The target was a MerR family transcriptional regulator from the Terrabacteria group.

Target sequence: MPVNITTIAKEFAITEEELIRKSLRAFLLEQLHLFDAERKARCAKFSVKDLWEMEQLFVEGKVEEEEMLEDFQTVDYLTARVKRVETMLEEV

Starting minibinder sequence: GIYLFLLVYGKARDVEEAAIKEYAFAGKIPEEELYEIIKKTMKQVMEKYKEKRKAVIASGSDKLKKELADEMMKDFKEKLDKALN

The two are predicted to dock like this:
Amino acid sequence: MPVNITTIAKEFAITEEELIRKSLRAFLLEQLHLFDAERKARCAKFSVKDLWEMEQLFVEGKVEEEEMLEDFQTVDYLTARVKRVETMLEEV
Amino acid sequence: GIYLFLLVYGKARDVEEAAIKEYAFAGKIPEEELYEIIKKTMKQVMEKYKEKRKAVIASGSDKLKKELADEMMKDFKEKLDKALN
């Protein structure tokens, strides 16, 4: 049986507009959780919570640049991505 | 003092954001692919300047750190531009 927006909306007794809104929110929440989980995992590799604490490890001389460069870049990127998704969620 | 790594990375962030707007948001390159190119490019720049960075850090000179950061940023922009064209 083909599954589409119309058949799903009827099955759950909601409008197509509401189904779309709920689906967008669900997708954004999934992306948020995935980005945030990777951000936390990379921070946990250095026993820190976030980008600011990663910076402090370098400032305090506890890690070398080469050891942390890729993870630092990735955590910075994911921090920004999480923020963008949070902003989108406020508008859905 | 000034930490060279943080100075270089701070300057690179603006270039990175501009590239995402120009290429990824414009639909020219998937954002994930663009970001891998950016990471690879910065890694190349950091490796190219490895010995010079060590010398400037050892000098303790904020002036030399700023000058090296500018040189590295010029190279980063050039390499990124080549990789995206």

All structures were computed models, and the binding outcomes drawn from them were predictions rather than measurements.

## Candidate 1: position 53

Swapping R to Y at position 53, in the binder's second helix, was predicted to destabilize the complex relative to the starting design. R53 had formed salt bridges with target E65 and E66, which a neutral tyrosine could not reproduce. The variant could not be placed reliably on the target, so the lost charge pairing was only an inferred cause. The starting design remained the current lead.

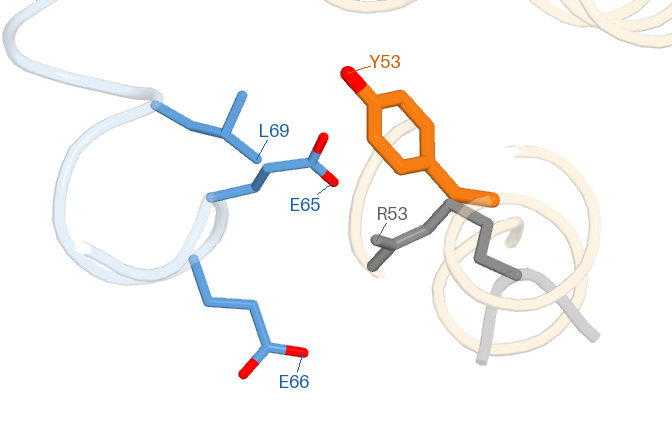
R to Y at position 53 beside target E65, E66 and L69, with the old side chain in gray, the new one in orange and target residues in blue. Dashes in these pictures mark polar contacts in a single prediction; the text counts only contacts that most of the models share.

## Candidate 2: position 5

In the first helix, F to Q at position 5 was expected to reduce affinity. The phenylalanine had rested against target F58, E65, L69 and F72, a largely hydrophobic patch. Glutamine gave no dependable model of the complex, but its polar amide was probably a poor substitute for an aromatic ring among those side chains. F5 was retained.

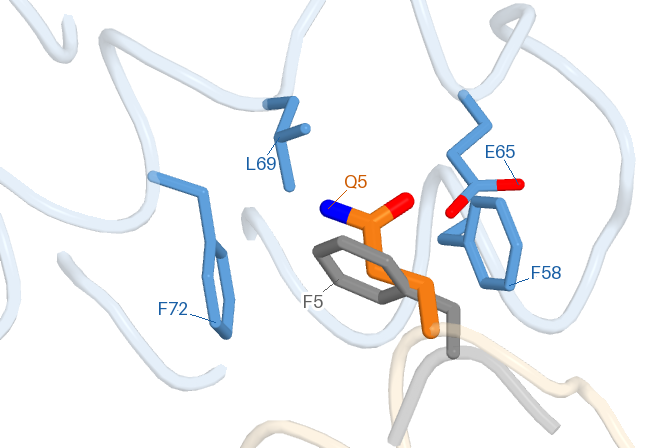
F to Q at position 5, with target F58, E65, L69 and F72.

## Candidate 3: position 39

The swap of K to Q at position 39, in the second helix, left predicted binding essentially unchanged. A salt bridge to target E70 gave way to packing against target Q73 and a hydrogen bond to T74, while binder Y9 gained contact with target L69. These neutral interactions may have offset the lost charge pair. The current lead kept K39.

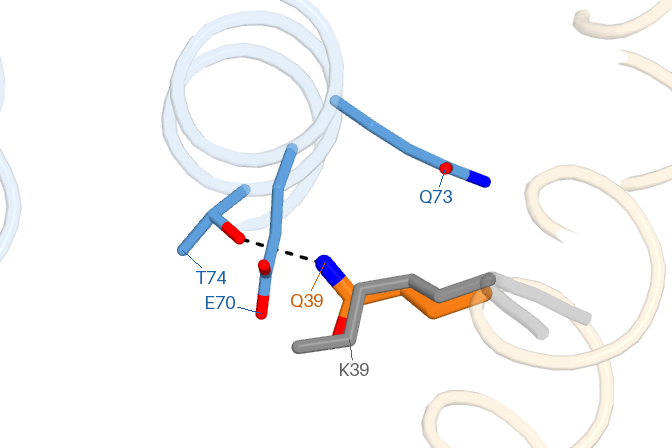
K to Q at position 39, with target E70, Q73 and T74.

## Candidate 4: position 35

A candidate with Y to Q at position 35 was predicted to bind more weakly and was set aside. From the second helix, Y35 had packed against target Y77 and hydrogen-bonded to the backbone of target Q73. The variant's placement was uncertain. Because glutamine can also form hydrogen bonds, the missing ring was the likelier explanation.

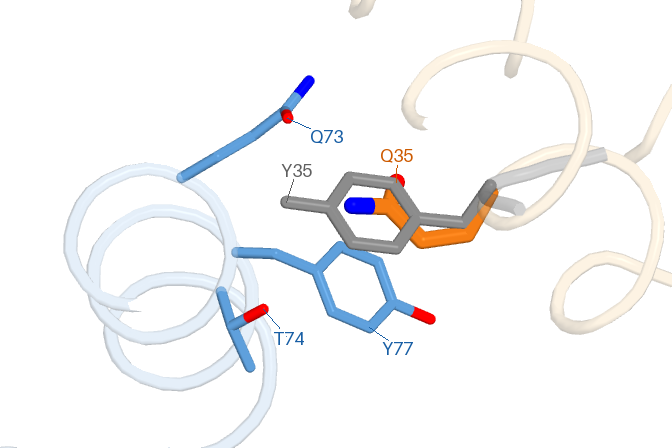
Y to Q at position 35, with target Q73, T74 and Y77.

## Candidate 5: position 13

Changing R to M at position 13, in the first helix, was predicted to diminish binding. Arginine had made a salt bridge with target D76, whereas methionine offered neither a charge nor a hydrogen-bond donor. No trustworthy bound arrangement emerged, although the loss of a polar partner for D76 was a plausible cause. R13 stayed.

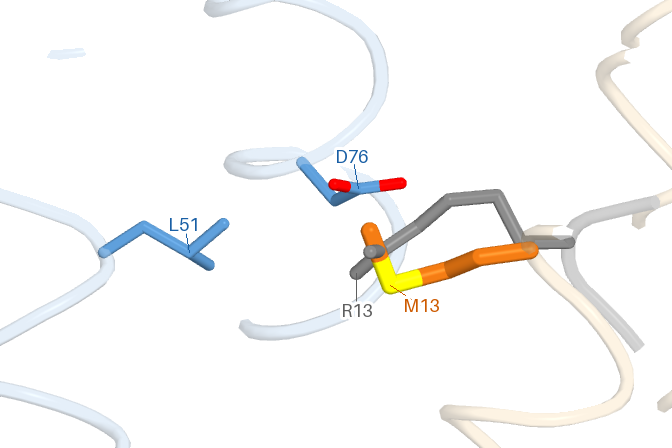
R to M at position 13, with target L51 and D76.

## Candidate 6: position 3

The swap of Y to N at position 3, in a loop near the binder's N terminus, was predicted to boost binding. Tyrosine had lain against target F58 and V59 and hydrogen-bonded to the V59 backbone, while the smaller asparagine only grazed those residues. Binder K39 also came near the like-charged target R42. These contact changes did not explain the gain. The candidate became the current lead, carrying N3 forward.

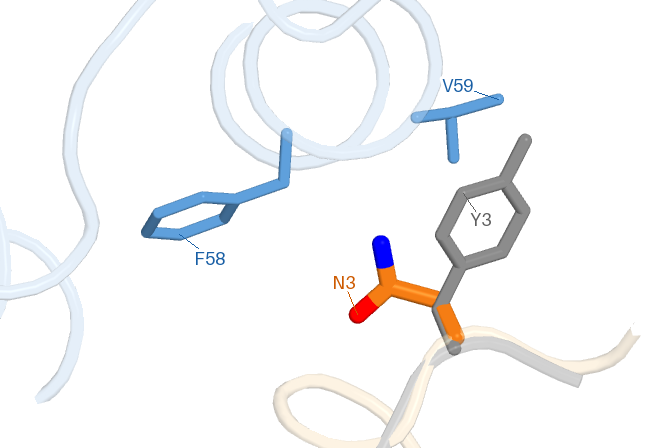
Y to N at position 3, with target F58 and V59.

## Candidate 7: position 6

With L to M at position 6, in the first helix, the candidate was level with the current lead by the score. Leucine had contacted target E55 and F72; methionine kept E55 but reached F58 in place of F72. Binder Y9 gained a hydrogen bond to target D76. The similarly sized hydrophobic side chains appeared interchangeable here, and L6 was kept.

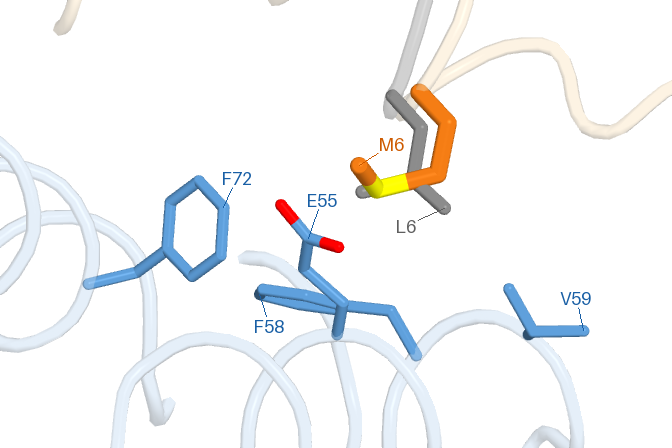
L to M at position 6, with target E55, F58, V59 and F72.

## Candidate 8: position 20

Swapping I to P at position 20, also in the first helix, had little effect on expected affinity. Isoleucine had only brushed target Y77, and proline made no consistent contact.

Elsewhere, binder Y9 gained a hydrogen bond to target D76, binder Y35 gained one to the target T74 backbone, and binder K39 packed against target E70. Binder E16 no longer sat near the like-charged D76. Against this, binder F25 lost contact with target R84, and binder E31 lost its hydrogen bond to target Y77. Proline commonly distorts helices, but these shifts may have cancelled out. The swap was not adopted.

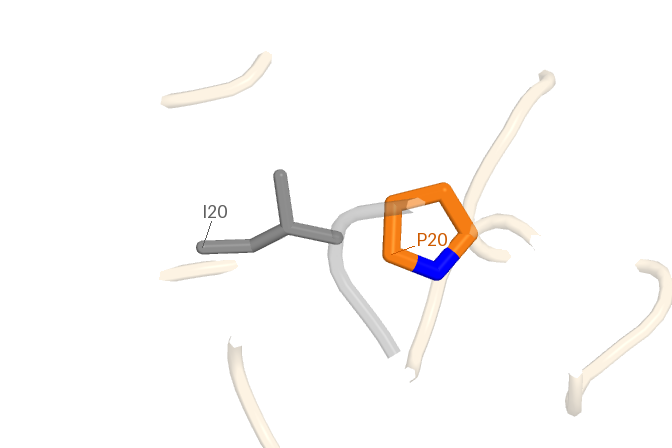
I to P at position 20, with the old binder superimposed on the new pose and no target residue near enough to be drawn.

## Candidate 9: position 35

The swap of Y to F at position 35 was predicted to stabilize the complex. Removing the hydroxyl ended the hydrogen bond to the target Q73 backbone, but the ring now packed against target Q73 and T74 as well as Y77. Binder Y9 gained a hydrogen bond to target D76, and binder K39 and M42 gained packing against target E70 and L69, respectively.

Together with the glutamine result, this suggested that the fit of the ring mattered more here than hydrogen bonding. F35 joined N3 in the current lead.

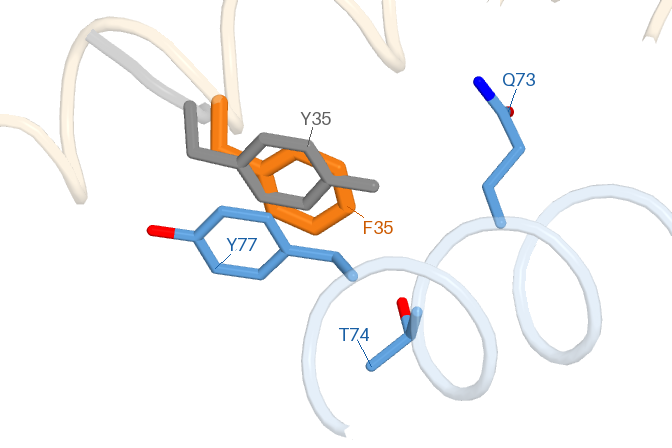
Y to F at position 35, with target Q73, T74 and Y77.

## Candidate 10: position 42

Predicted binding held steady after M to V at position 42, in the binder's second helix. Though shorter, valine preserved the packing against target L69 and Q73, which probably explained the tolerance. Target E66 exchanged its salt bridge with binder R53 for one with binder K50. The current lead retained M42.

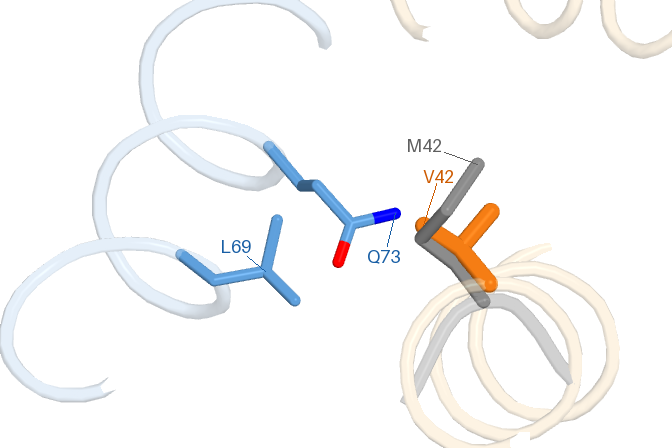
M to V at position 42, with target L69 and Q73.

## Candidate 11: position 3

A candidate carrying N to Q at position 3 was expected to bind about as tightly as the current lead. In that lead's model, N3 hydrogen-bonded to the backbone of target F58. The longer glutamine instead leaned on F58 and hydrogen-bonded to target E65. Either amide seemed able to find a partner from this loop, and N3 stayed.

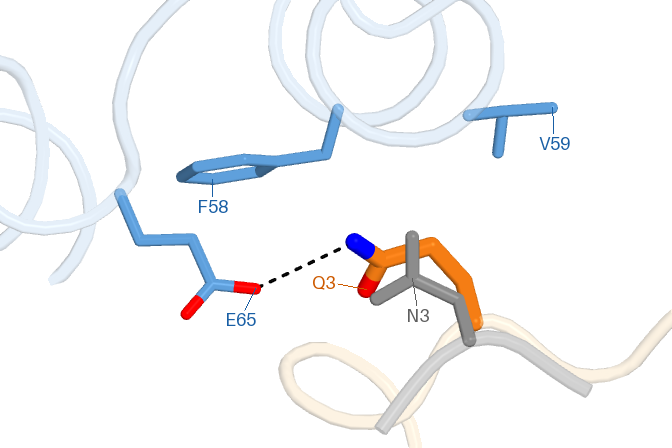
N to Q at position 3, with target F58, V59 and E65.

## Candidate 12: position 16

Changing E to R at position 16, in the first helix, was expected to enhance affinity. Glutamate had made only glancing contact with target Y77 and, in the starting design, had sat near the negative target D76. Arginine formed a salt bridge with D76 and packed against Y77, while binder R13 added packing against D76. A long, positive side chain probably suited this pairing of an acid and an aromatic ring. R16 was carried forward with N3 and F35.

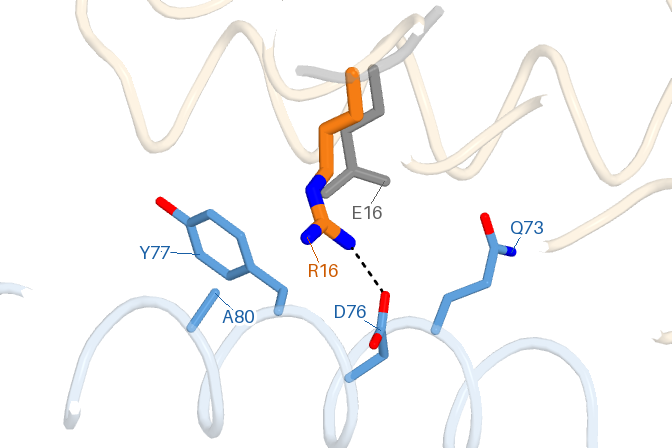
E to R at position 16, with target Q73, D76, Y77 and A80.

## Candidate 13: position 32

The candidate with E to W at position 32, in the second helix, was inferior by the score. Glutamate had formed a salt bridge with target R81, whereas tryptophan found no lasting contact despite its size. Neighbouring binder E31 also lost its packing against R81. This basic part of the target appeared to favor opposite charge over bulk, and E32 was kept.

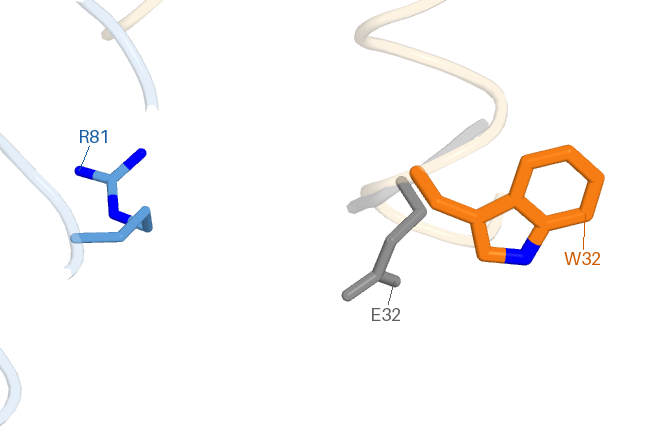
E to W at position 32, with target R81.

## Candidate 14: position 13

The swap of R to H at position 13 made no appreciable difference to predicted binding. In the current lead, arginine formed salt bridges with target E55 and D76 and packed against D76; histidine replaced these with a hydrogen bond to D76. Set beside the methionine result, this suggested that a polar partner for D76 could suffice. However, binder R16 was now present and may have cushioned the change. R13 remained.

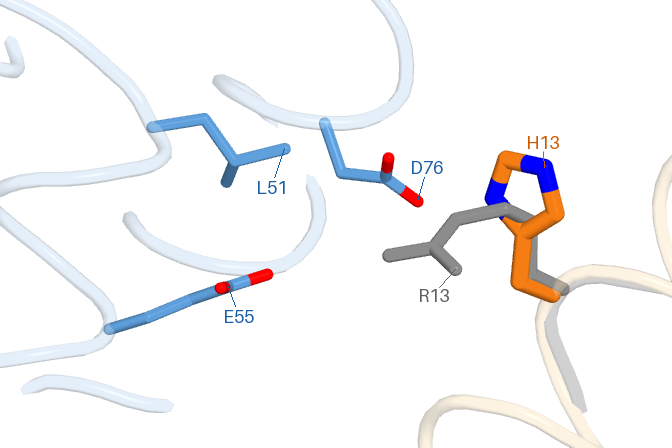
R to H at position 13, with target L51, E55 and D76.

## Candidate 15: position 31

In the second helix, E to V at position 31 was predicted to destabilize the complex. Glutamate had formed salt bridges with target R81 and R84, hydrogen-bonded to target Y77, and packed against Y77 and R81. Valine kept only the Y77 packing. Binder E32 picked up a hydrogen bond to Y77, but binder F25 lost contact with R84. Losing the carboxylate beside the target arginines was the likely cost, and the swap was dropped.

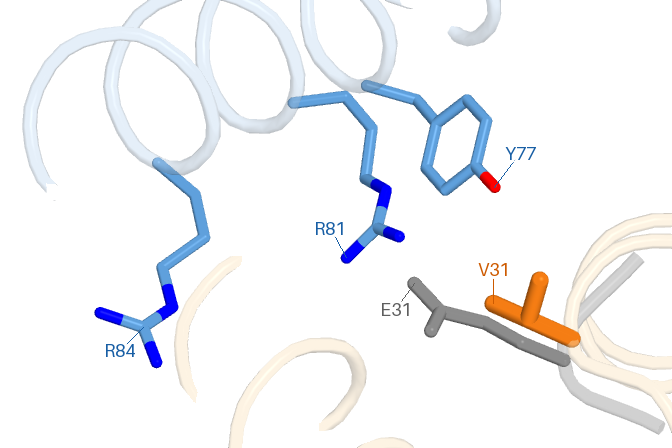
E to V at position 31, with target Y77, R81 and R84.

## Candidate 16: position 35

Swapping F to E at position 35 was predicted to diminish binding. Glutamate still touched target Y77 but gave up the ring's packing against target Q73 and T74. Binder E36 also came close to the like-charged target E70. Reduced packing and added repulsion may both have contributed, and F35 stayed.

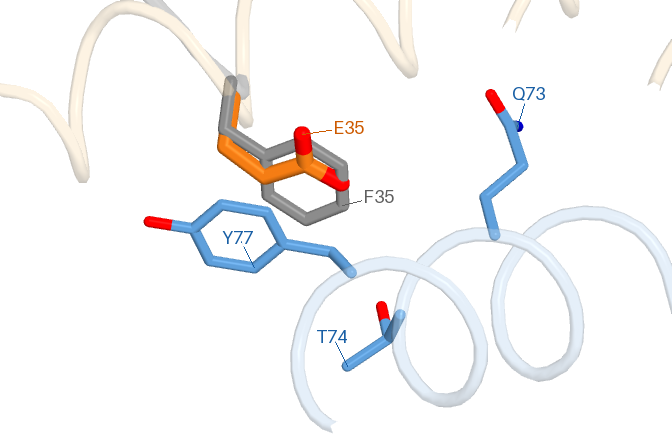
F to E at position 35, with target Q73, T74 and Y77.

## Candidate 17: position 35

With F to D at position 35, the binder was predicted to bind far more weakly than the current lead. Aspartate likewise kept contact with target Y77 alone, and binder K39 lost its packing against target E70. Shorter than glutamate, aspartate probably filled even less of the ring's space while still placing a charge there. The current lead was unchanged.

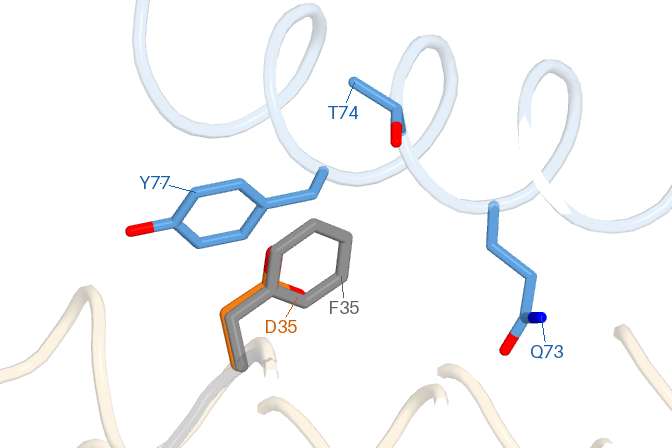
F to D at position 35, with target Q73, T74 and Y77.

## Final design and target preferences

Candidate 12 was the best overall, combining Y to N at position 3, E to R at position 16 and Y to F at position 35. It was far superior to the starting design by the score, and its interface was modelled with confidence.

Final sequence: GINLFLLVYGKARDVREAAIKEYAFAGKIPEEELFEIIKKTMKQVMEKYKEKRKAVIASGSDKLKKELADEMMKDFKEKLDKALN

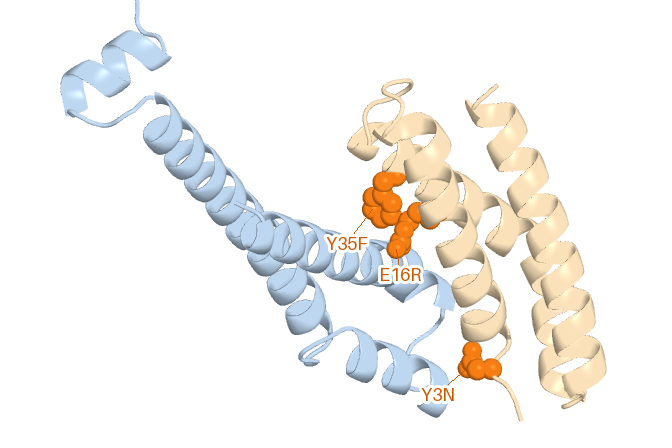
The whole final complex, with the target in pale blue, the binder in pale orange and side chains that differ from the start as orange spheres.

The predictions favored aromatic packing supported by complementary charges. Binder F5 covered the hydrophobic patch of target F58, L69 and F72. At binder position 35, facing target Q73, T74 and Y77, phenylalanine was preferred to tyrosine. Binder Y9, F25 and M46 also packed against the target, but were never varied.

Positive side chains were favored at binder positions 13 and 16, around target D76, and at position 53, beside target E65 and E66. Histidine was tolerated at 13 with R16 present. Glutamates were favored at binder positions 31 and 32, opposite the basic patch of target R81 and R84. Binder position 3 did better with an amide than with tyrosine, while position 6 accepted leucine or methionine, 39 lysine or glutamine, and 42 methionine or valine.

The predictions argued against glutamine in place of the rings at binder positions 5 and 35, and against hydrophobic or bulky neutral replacements for the charges at 13, 31, 32 and 53. They also disfavored an acid at position 35, aspartate most of all.